# Replacements in an antibody Fv directed at a PqqD family protein

The target was a PqqD family protein from a Verrucomicrobiota bacterium.

Target sequence: MTMDSIVVAGNDQVTTDLDGETIGLQMANGIYFNLNPVGTSVWKLIQEPRKVRRIYEELINEYTVQPEVCERDLLALLQQLAEAQLVIVES

Starting Fv, numbered sequentially within each chain: VH: EVQLVESGGGLVRPGRSLRLSCTVSGFTVSDYEMSWVRQAPGKGLEWISFIRNKLFGGTKEYAASVKGRFTISRDDSKNIAYLQMNSLKTEDTAVYYCTRYNLLEVGVLAYLYIDVWGQGTTVTVSS VL: DIQMTQSPSSLSASVGDRVTITCRTSQDISKLLAWYQQKPGKAPKLLIFDASKLQTGVPSRFSGSGSGTVFTLTISSLQPEDFAAYYCQQFRKLPWTFGQGTRLEIK

Predicted structure:
Amino acid sequence: MTMDSIVVAGNDQVTTDLDGETIGLQMANGIYFNLNPVGTSVWKLIQEPRKVRRIYEELINEYTVQPEVCERDLLALLQQLAEAQLVIVES
Amino acid sequence: EVQLVESGGGLVRPGRSLRLSCTVSGFTVSDYEMSWVRQAPGKGLEWISFIRNKLFGGTKEYAASVKGRFTISRDDSKNIAYLQMNSLKTEDTAVYYCTRYNLLEVGVLAYLYIDVWGQGTTVTVSS
Amino acid sequence: DIQMTQSPSSLSASVGDRVTITCRTSQDISKLLAWYQQKPGKAPKLLIFDASKLQTGVPSRFSGSGSGTVFTLTISSLQPEDFAAYYCQQFRKLPWTFGQGTRLEIK
Repeated sequence: MTMDSIVVAGNDQVTTDLDGETIGLQMANGIYFNLNPVGTSVWKLIQEPRKVRRIYEELINEYTVQPEVCERDLLALLQQLAEAQLVIVES
Repeated sequence: EVQLVESGGGLVRPGRSLRLSCTVSGFTVSDYEMSWVRQAPGKGLEWISFIRNKLFGGTKEYAASVKGRFTISRDDSKNIAYLQMNSLKTEDTAVYYCTRYNLLEVGVLAYLYIDVWGQGTTVTVSS
Repeated sequence: DIQMTQSPSSLSASVGDRVTITCRTSQDISKLLAWYQQKPGKAPKLLIFDASKLQTGVPSRFSGSGSGTVFTLTISSLQPEDFAAYYCQQFRKLPWTFGQGTRLEIK
């Protein structure tokens, strides 16, 4: 997973919005996920294929965060979701 | 104290129906994933059905061996889970266990596991 | 479906022995595996979840290890109450299949 990777949300998830956070499940396995408000913004952006760098640019524009922290945390989140097959890495 | 107590088992003829009940105490049934697991005489364990918590609409899953014949459900007002078993076959003879799931949280992810079992109720399907 | 194969199918051992039971899976299940103990005529009881985490109230002589496709349950010093059947179960992919069981008997 790099800043030049293209990511998209996987299929067969069901999600609900609760107080600006996302709670979701993968229909085929015993895995749930819970995203805070920043993670919810990421999840919404990847409902269509997105380059990680573009997601990062949106987050930096929307939130007051240190650039290096944002990059690290974004990559860590996407990697965790990809390992759980909740995110697909294209190219 | 968390408890699951199954009831409704018995002797029935093939083609007939039974409804099993799982009465719970110590927790709210709609907040948890629940399942039924069965064990034929002298055999191992078989997961057969699953109902998700109310937050996800109580969606249901079934093993191929029972799909179309069995229906899992719950009555939140009575704090009871059910298994409706239709078109029973001799192969359905087993002890039926009600189970509760818990979640292990790791980062943004959470993983299901069964943490509590009932004592079981016996269903015998015989001509 | 993910097939779960336990070995051995049965085992005789003496009190105080170290016992190891293996569960092999037909697909990578990460750590999404639990172990259960079942005494004759009784319901199963959870021992280990997430491959290695000990359930509350389970004696520390029980331990679990493994990831991917090979998992072990170990009893470090066998006690009389440990003679039972043992089952593994995966939670990676529906249907959530069990192993066929391992019967542990007194020698």

All structures and binding outcomes below are predictions from modelled interfaces, not measurements.

## VH L103W, V108M, L109V and L112E

The binder with L to W at position 103, V to M at 108, L to V at 109 and L to E at 112, all in CDR-H3, was predicted to bind far less avidly than the parent sequence. The original residues had reached target G30, Y32, N34 and L35 in the strands and L77, Q80 and A84 in the helix. No reliable complex emerged, and no single replacement could be blamed.

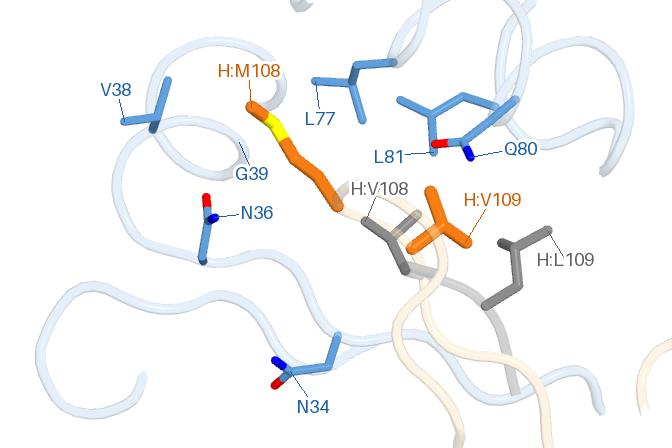
VH V108M and L109V near target N34, L77, Q80 and L81, with old side chains gray, new ones orange and target residues blue. Here and below, any dashes link polar atoms that lie close in one sampled model; a bond that most other predictions lack is treated as absent in the text.

## VH A110M

The variant with A to M at position 110 was predicted to bind more avidly. Methionine kept alanine's backbone hydrogen bond with target Y32 and added packing against Y32, F33 and N34, plausibly because its flexible side chain could lie along the strand. This design became the parent sequence.

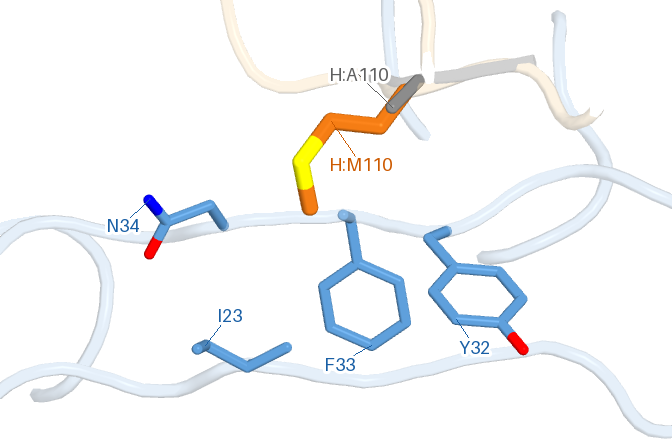
VH A110M beside target I23, Y32, F33 and N34.

## VH F56H

For predicted binding, F to H at position 56 was highly detrimental. This CDR-H2 phenylalanine had covered a largely nonpolar patch formed by target V14, I23, G24, L25 and Y32. Histidine gave no dependable pose, suggesting that a smaller, polar ring suited the patch poorly.

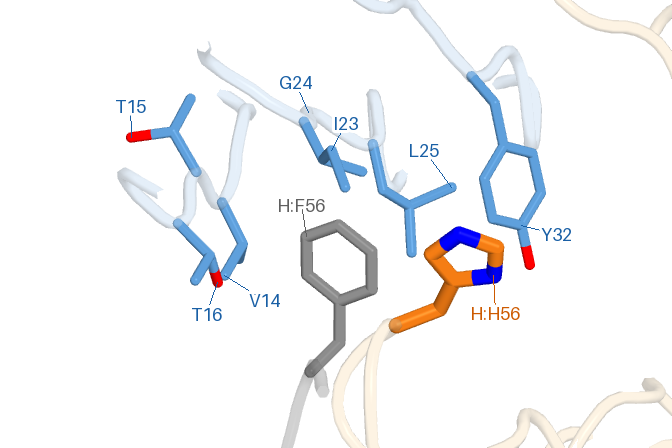
VH F56H among target V14, I23, L25 and Y32.

## VH F56A

Replacing F with A at position 56 greatly weakened modelled binding. Again no credible complex formed. Alanine is nonpolar but too short to span the patch, so size appeared to matter as well.

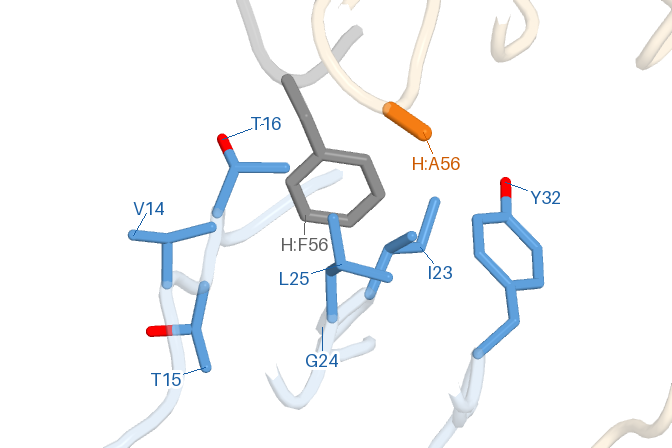
VH F56A facing target V14, I23, L25 and Y32.

## VH F56W, G107Q and L109R with VL R92K

The binder combining VH F to W at position 56, G to Q at 107 and L to R at 109 with VL R to K at 92 was expected to bind far less avidly. Tryptophan covered the same patch, glutamine met target Q80, and arginine hydrogen-bonded to target Q26 and the A84 backbone. However, VL K92 lacked the former hydrogen bond to target Q85, VH V108 left target L77, and VH R52 and L112 lost bonds to the target backbone. These losses may have outweighed the gains, although the replacements could not be separated.

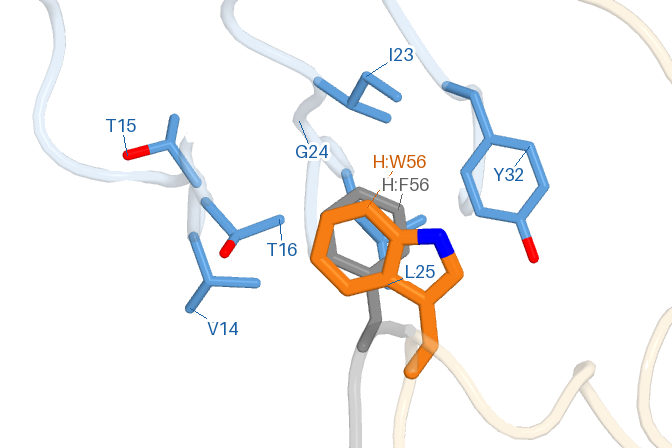
VH F56W against target V14, I23, L25 and Y32.

## VH L103M

The variant with L to M at position 103 was predicted to bind less avidly. Both side chains rested on target Y32, but CDR-H2 lost contacts with target V14, T16 and M27. Branched leucine may have braced the neighbouring loops better than methionine.

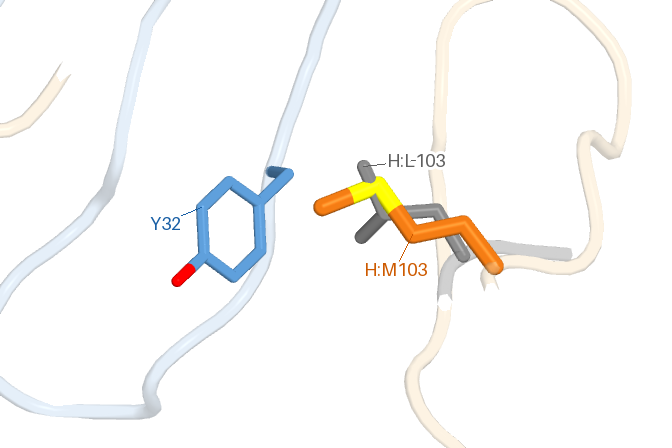
VH L103M beside target Y32.

## VH L103A with VL R92T, L94W and W96I

In the model, VH L to A at position 103 together with VL R to T at 92, L to W at 94 and W to I at 96 was severely detrimental to binding. The original leucine in VH had touched target Y32, while the CDR-L3 residues had engaged target A28, N29, G30 and Q85. The variant could not be placed with confidence, leaving the individual effects unresolved.

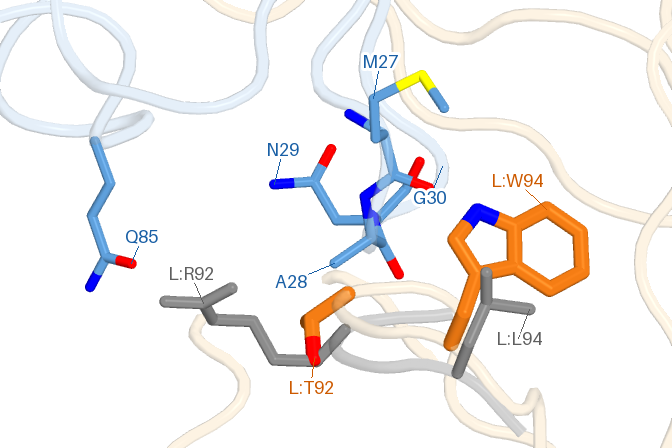
VL L94W and R92T, laid onto the earlier design's pose, near target A28, N29, G30 and Q85.

## VH Y111N

Exchanging Y for N at position 111 sharply weakened predicted binding. Tyrosine had lain against target I31, whereas asparagine made no lasting contact, and interactions with target T16, M27 and L77 also disappeared. The broad ring probably both covered the isoleucine and supported CDR-H3.

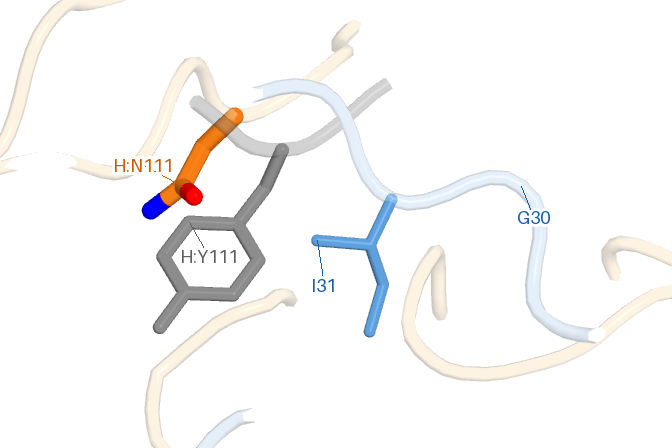
VH Y111N near target G30 and I31.

## VH V108G

The binder with V to G at position 108 was expected to bind much less avidly. Valine had packed against target L35 and L77 while its backbone hydrogen-bonded to N34 and Q80. Glycine yielded no trustworthy pose, presumably because it removed that packing and loosened the loop.

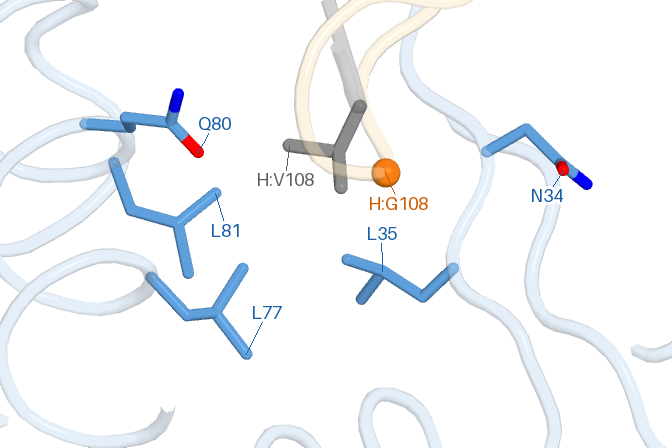
VH V108G near target N34, L35, L77 and Q80.

## VH E33D, R52F and N53P with VL K93G

The variant carrying VH E to D at position 33, R to F at 52 and N to P at 53, with VL K to G at 93, was predicted to bind more avidly. The shorter acid in CDR-H1 retained the hydrogen bond to target Y32. Phenylalanine kept arginine's packing on target L25 and M27 without its bond to the M27 backbone. Proline, like asparagine, only grazed target Y32, and glycine gave up a faint contact with A28.

Elsewhere, VH T59 reached target M27 and VH L109 replaced VL L32 against target I31, while backbone bonds to target G30 were lost. A more nonpolar, stiffer CDR-H2 may have helped, but no replacement was tested alone. All four entered the parent sequence.

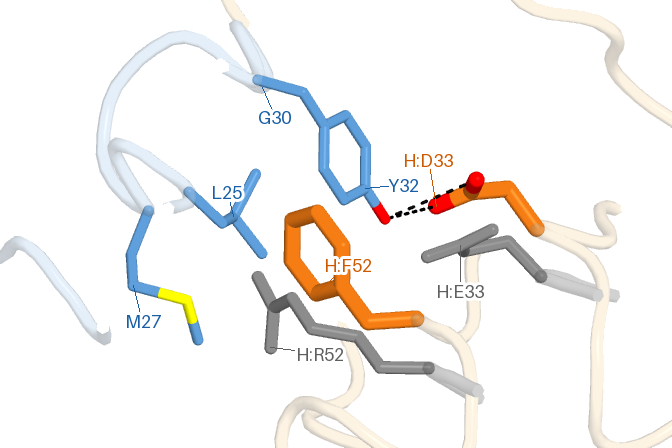
VH R52F and E33D near target L25, M27, G30 and Y32.

## VH F56S

For computed binding, F to S at position 56 was strongly detrimental. Serine merely brushed target Y32 and left the rest of the patch uncovered. As with histidine and alanine, the loss of a large nonpolar surface was the likely cause.

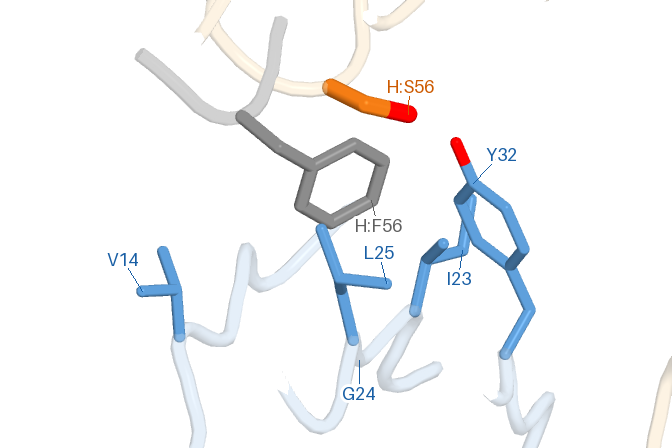
VH F56S facing target V14, I23, L25 and Y32.

## VH L109F

Replacing L with F at position 109 weakened predicted binding. The ring kept leucine's contacts with target I31, Q80 and A84 and added F33, L81 and L86. However, neighbouring VH V108 lost its packing on target L77 and its hydrogen bond to Q80, suggesting that the extra bulk displaced a more valuable residue.

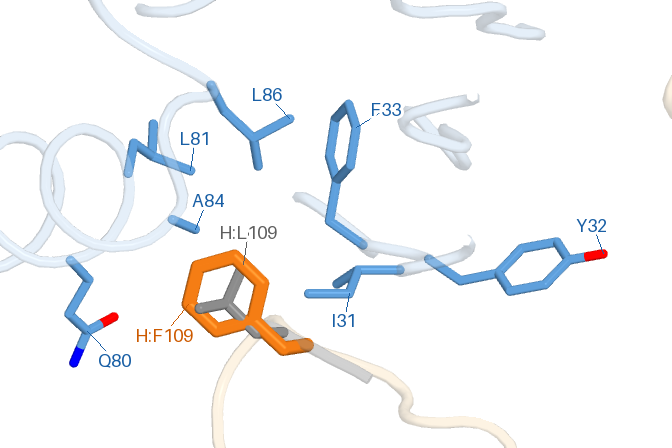
VH L109F among target I31, F33, L81, A84 and L86.

## VH L112N

The binder with L to N at position 112 was expected to bind as avidly as the parent sequence. Packing on target G30 and Y32 gave way to a hydrogen bond with the G30 backbone, while VL R92 gained a bond to the target E83 backbone and VL W96 met G30. Gains and losses apparently balanced, and leucine was kept.

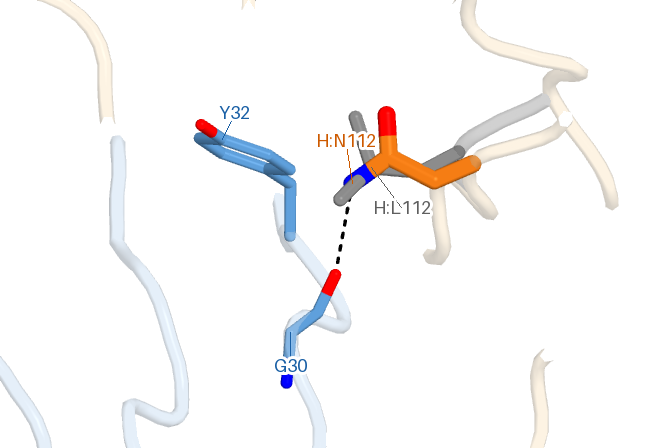
VH L112N near target G30 and Y32.

## VH V108I

The variant with V to I at position 108 was predicted to bind less avidly. Isoleucine preserved the backbone bond with target N34 and reached L81, but lost L35, L77 and the hydrogen bond to Q80. Taken with the glycine result, this implied a site closely fitted to valine.

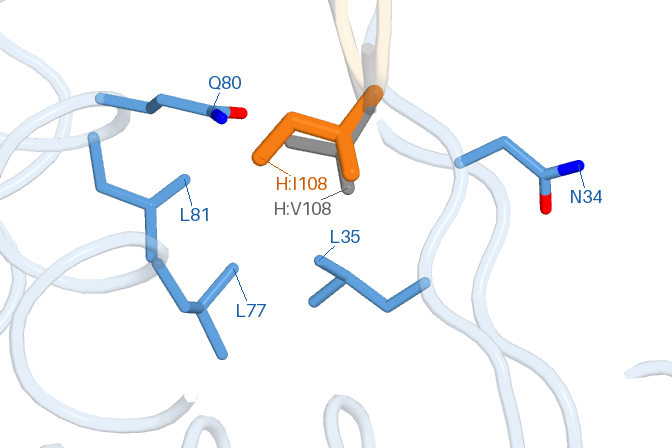
VH V108I among target N34, L35, L77, Q80 and L81.

## VH L112S

As far as modelled binding went, L to S at position 112 was beneficial. Serine made only faint contact with target G30 and Y32, where leucine had packed. Meanwhile VL L94 gained packing and a backbone bond with target N29, and VL R92 bonded to the E83 backbone. Being smaller than leucine or asparagine, serine may have let CDR-L3 settle closer. It was carried into the parent sequence.

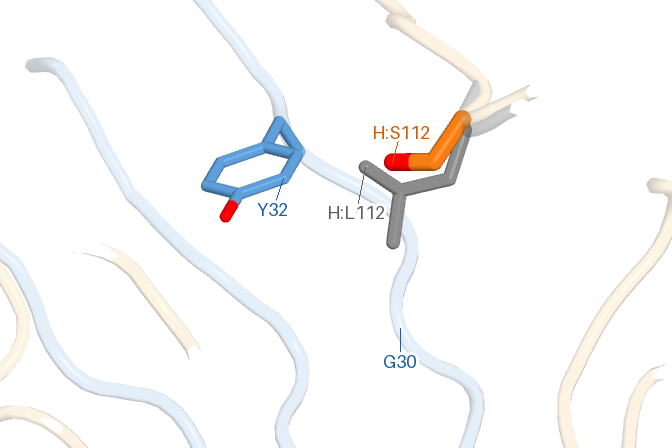
VH L112S near target G30 and Y32.

## VH V106I

Exchanging V for I at position 106 left predicted binding essentially unchanged. Both residues only skimmed target Q80, so the added carbon probably had little to engage. Valine was retained.

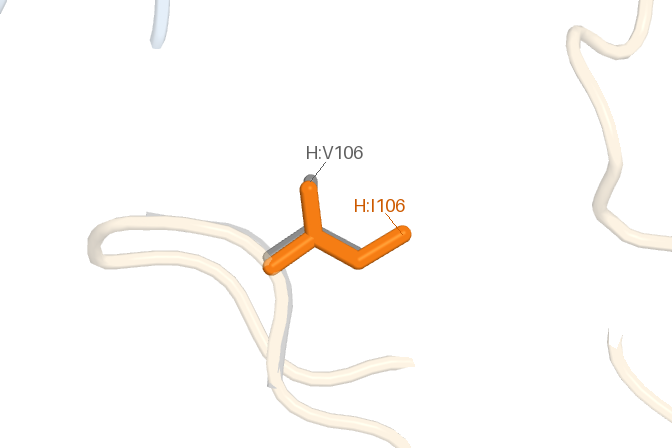
VH V106I, with no target residue near enough to be drawn.

## VH M110A

The binder with M to A at position 110 was expected to bind about as avidly as the parent sequence. The backbone bond with target Y32 survived, although packing on Y32 and F33 did not. Methionine's earlier advantage therefore seemed to depend on its surroundings, in a way the contacts did not explain. Methionine stayed.

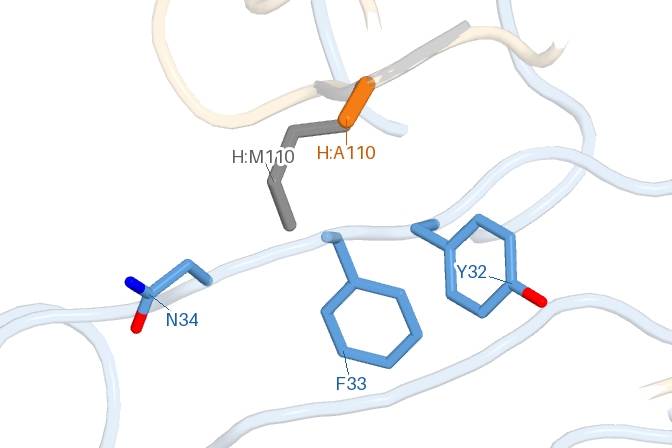
VH M110A beside target Y32, F33 and N34.

## What the target wants from a binder

The best design carried VH E33D, R52F, N53P, A110M and L112S with VL K93G. It had a confidently modelled interface and was predicted to bind far more avidly than the starting Fv.

Final sequence: VH: EVQLVESGGGLVRPGRSLRLSCTVSGFTVSDYDMSWVRQAPGKGLEWISFIFPKLFGGTKEYAASVKGRFTISRDDSKNIAYLQMNSLKTEDTAVYYCTRYNLLEVGVLMYSYIDVWGQGTTVTVSS VL: DIQMTQSPSSLSASVGDRVTITCRTSQDISKLLAWYQQKPGKAPKLLIFDASKLQTGVPSRFSGSGSGTVFTLTISSLQPEDFAAYYCQQFRGLPWTFGQGTRLEIK

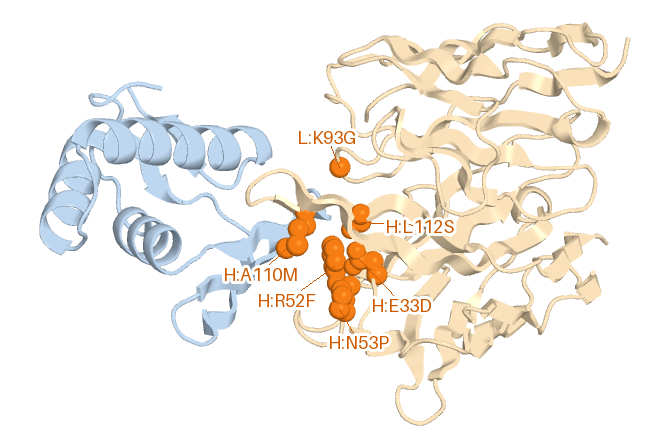
The whole final complex, with the target pale blue, the binder pale orange and side chains differing from the start as orange spheres.

The predictions favored CDR-H3 backbone pairing with target Y32 and N34, supported by closely fitted nonpolar side chains. In VH, these were valine at 108 against target L35 and L77, leucine at 109 and tyrosine at 111 against I31, and leucine at 103 against Y32. Phenylalanine at VH 56 was preferred over the target patch around I23 and L25. An acid at VH 33 bonded to target Y32 in both starting and final designs, while VH F52 and P53 were supported only as part of a group.

Small serine was favored at VH 112, with VL R92 and L94 engaging target E83 and N29. VH 110 ultimately accepted methionine or alanine, and VH 106 valine or isoleucine. The predictions argued against small or polar residues at VH 56, asparagine at 111, methionine at 103, glycine or isoleucine at 108, and added bulk at 109 that gained contacts at the expense of VH V108.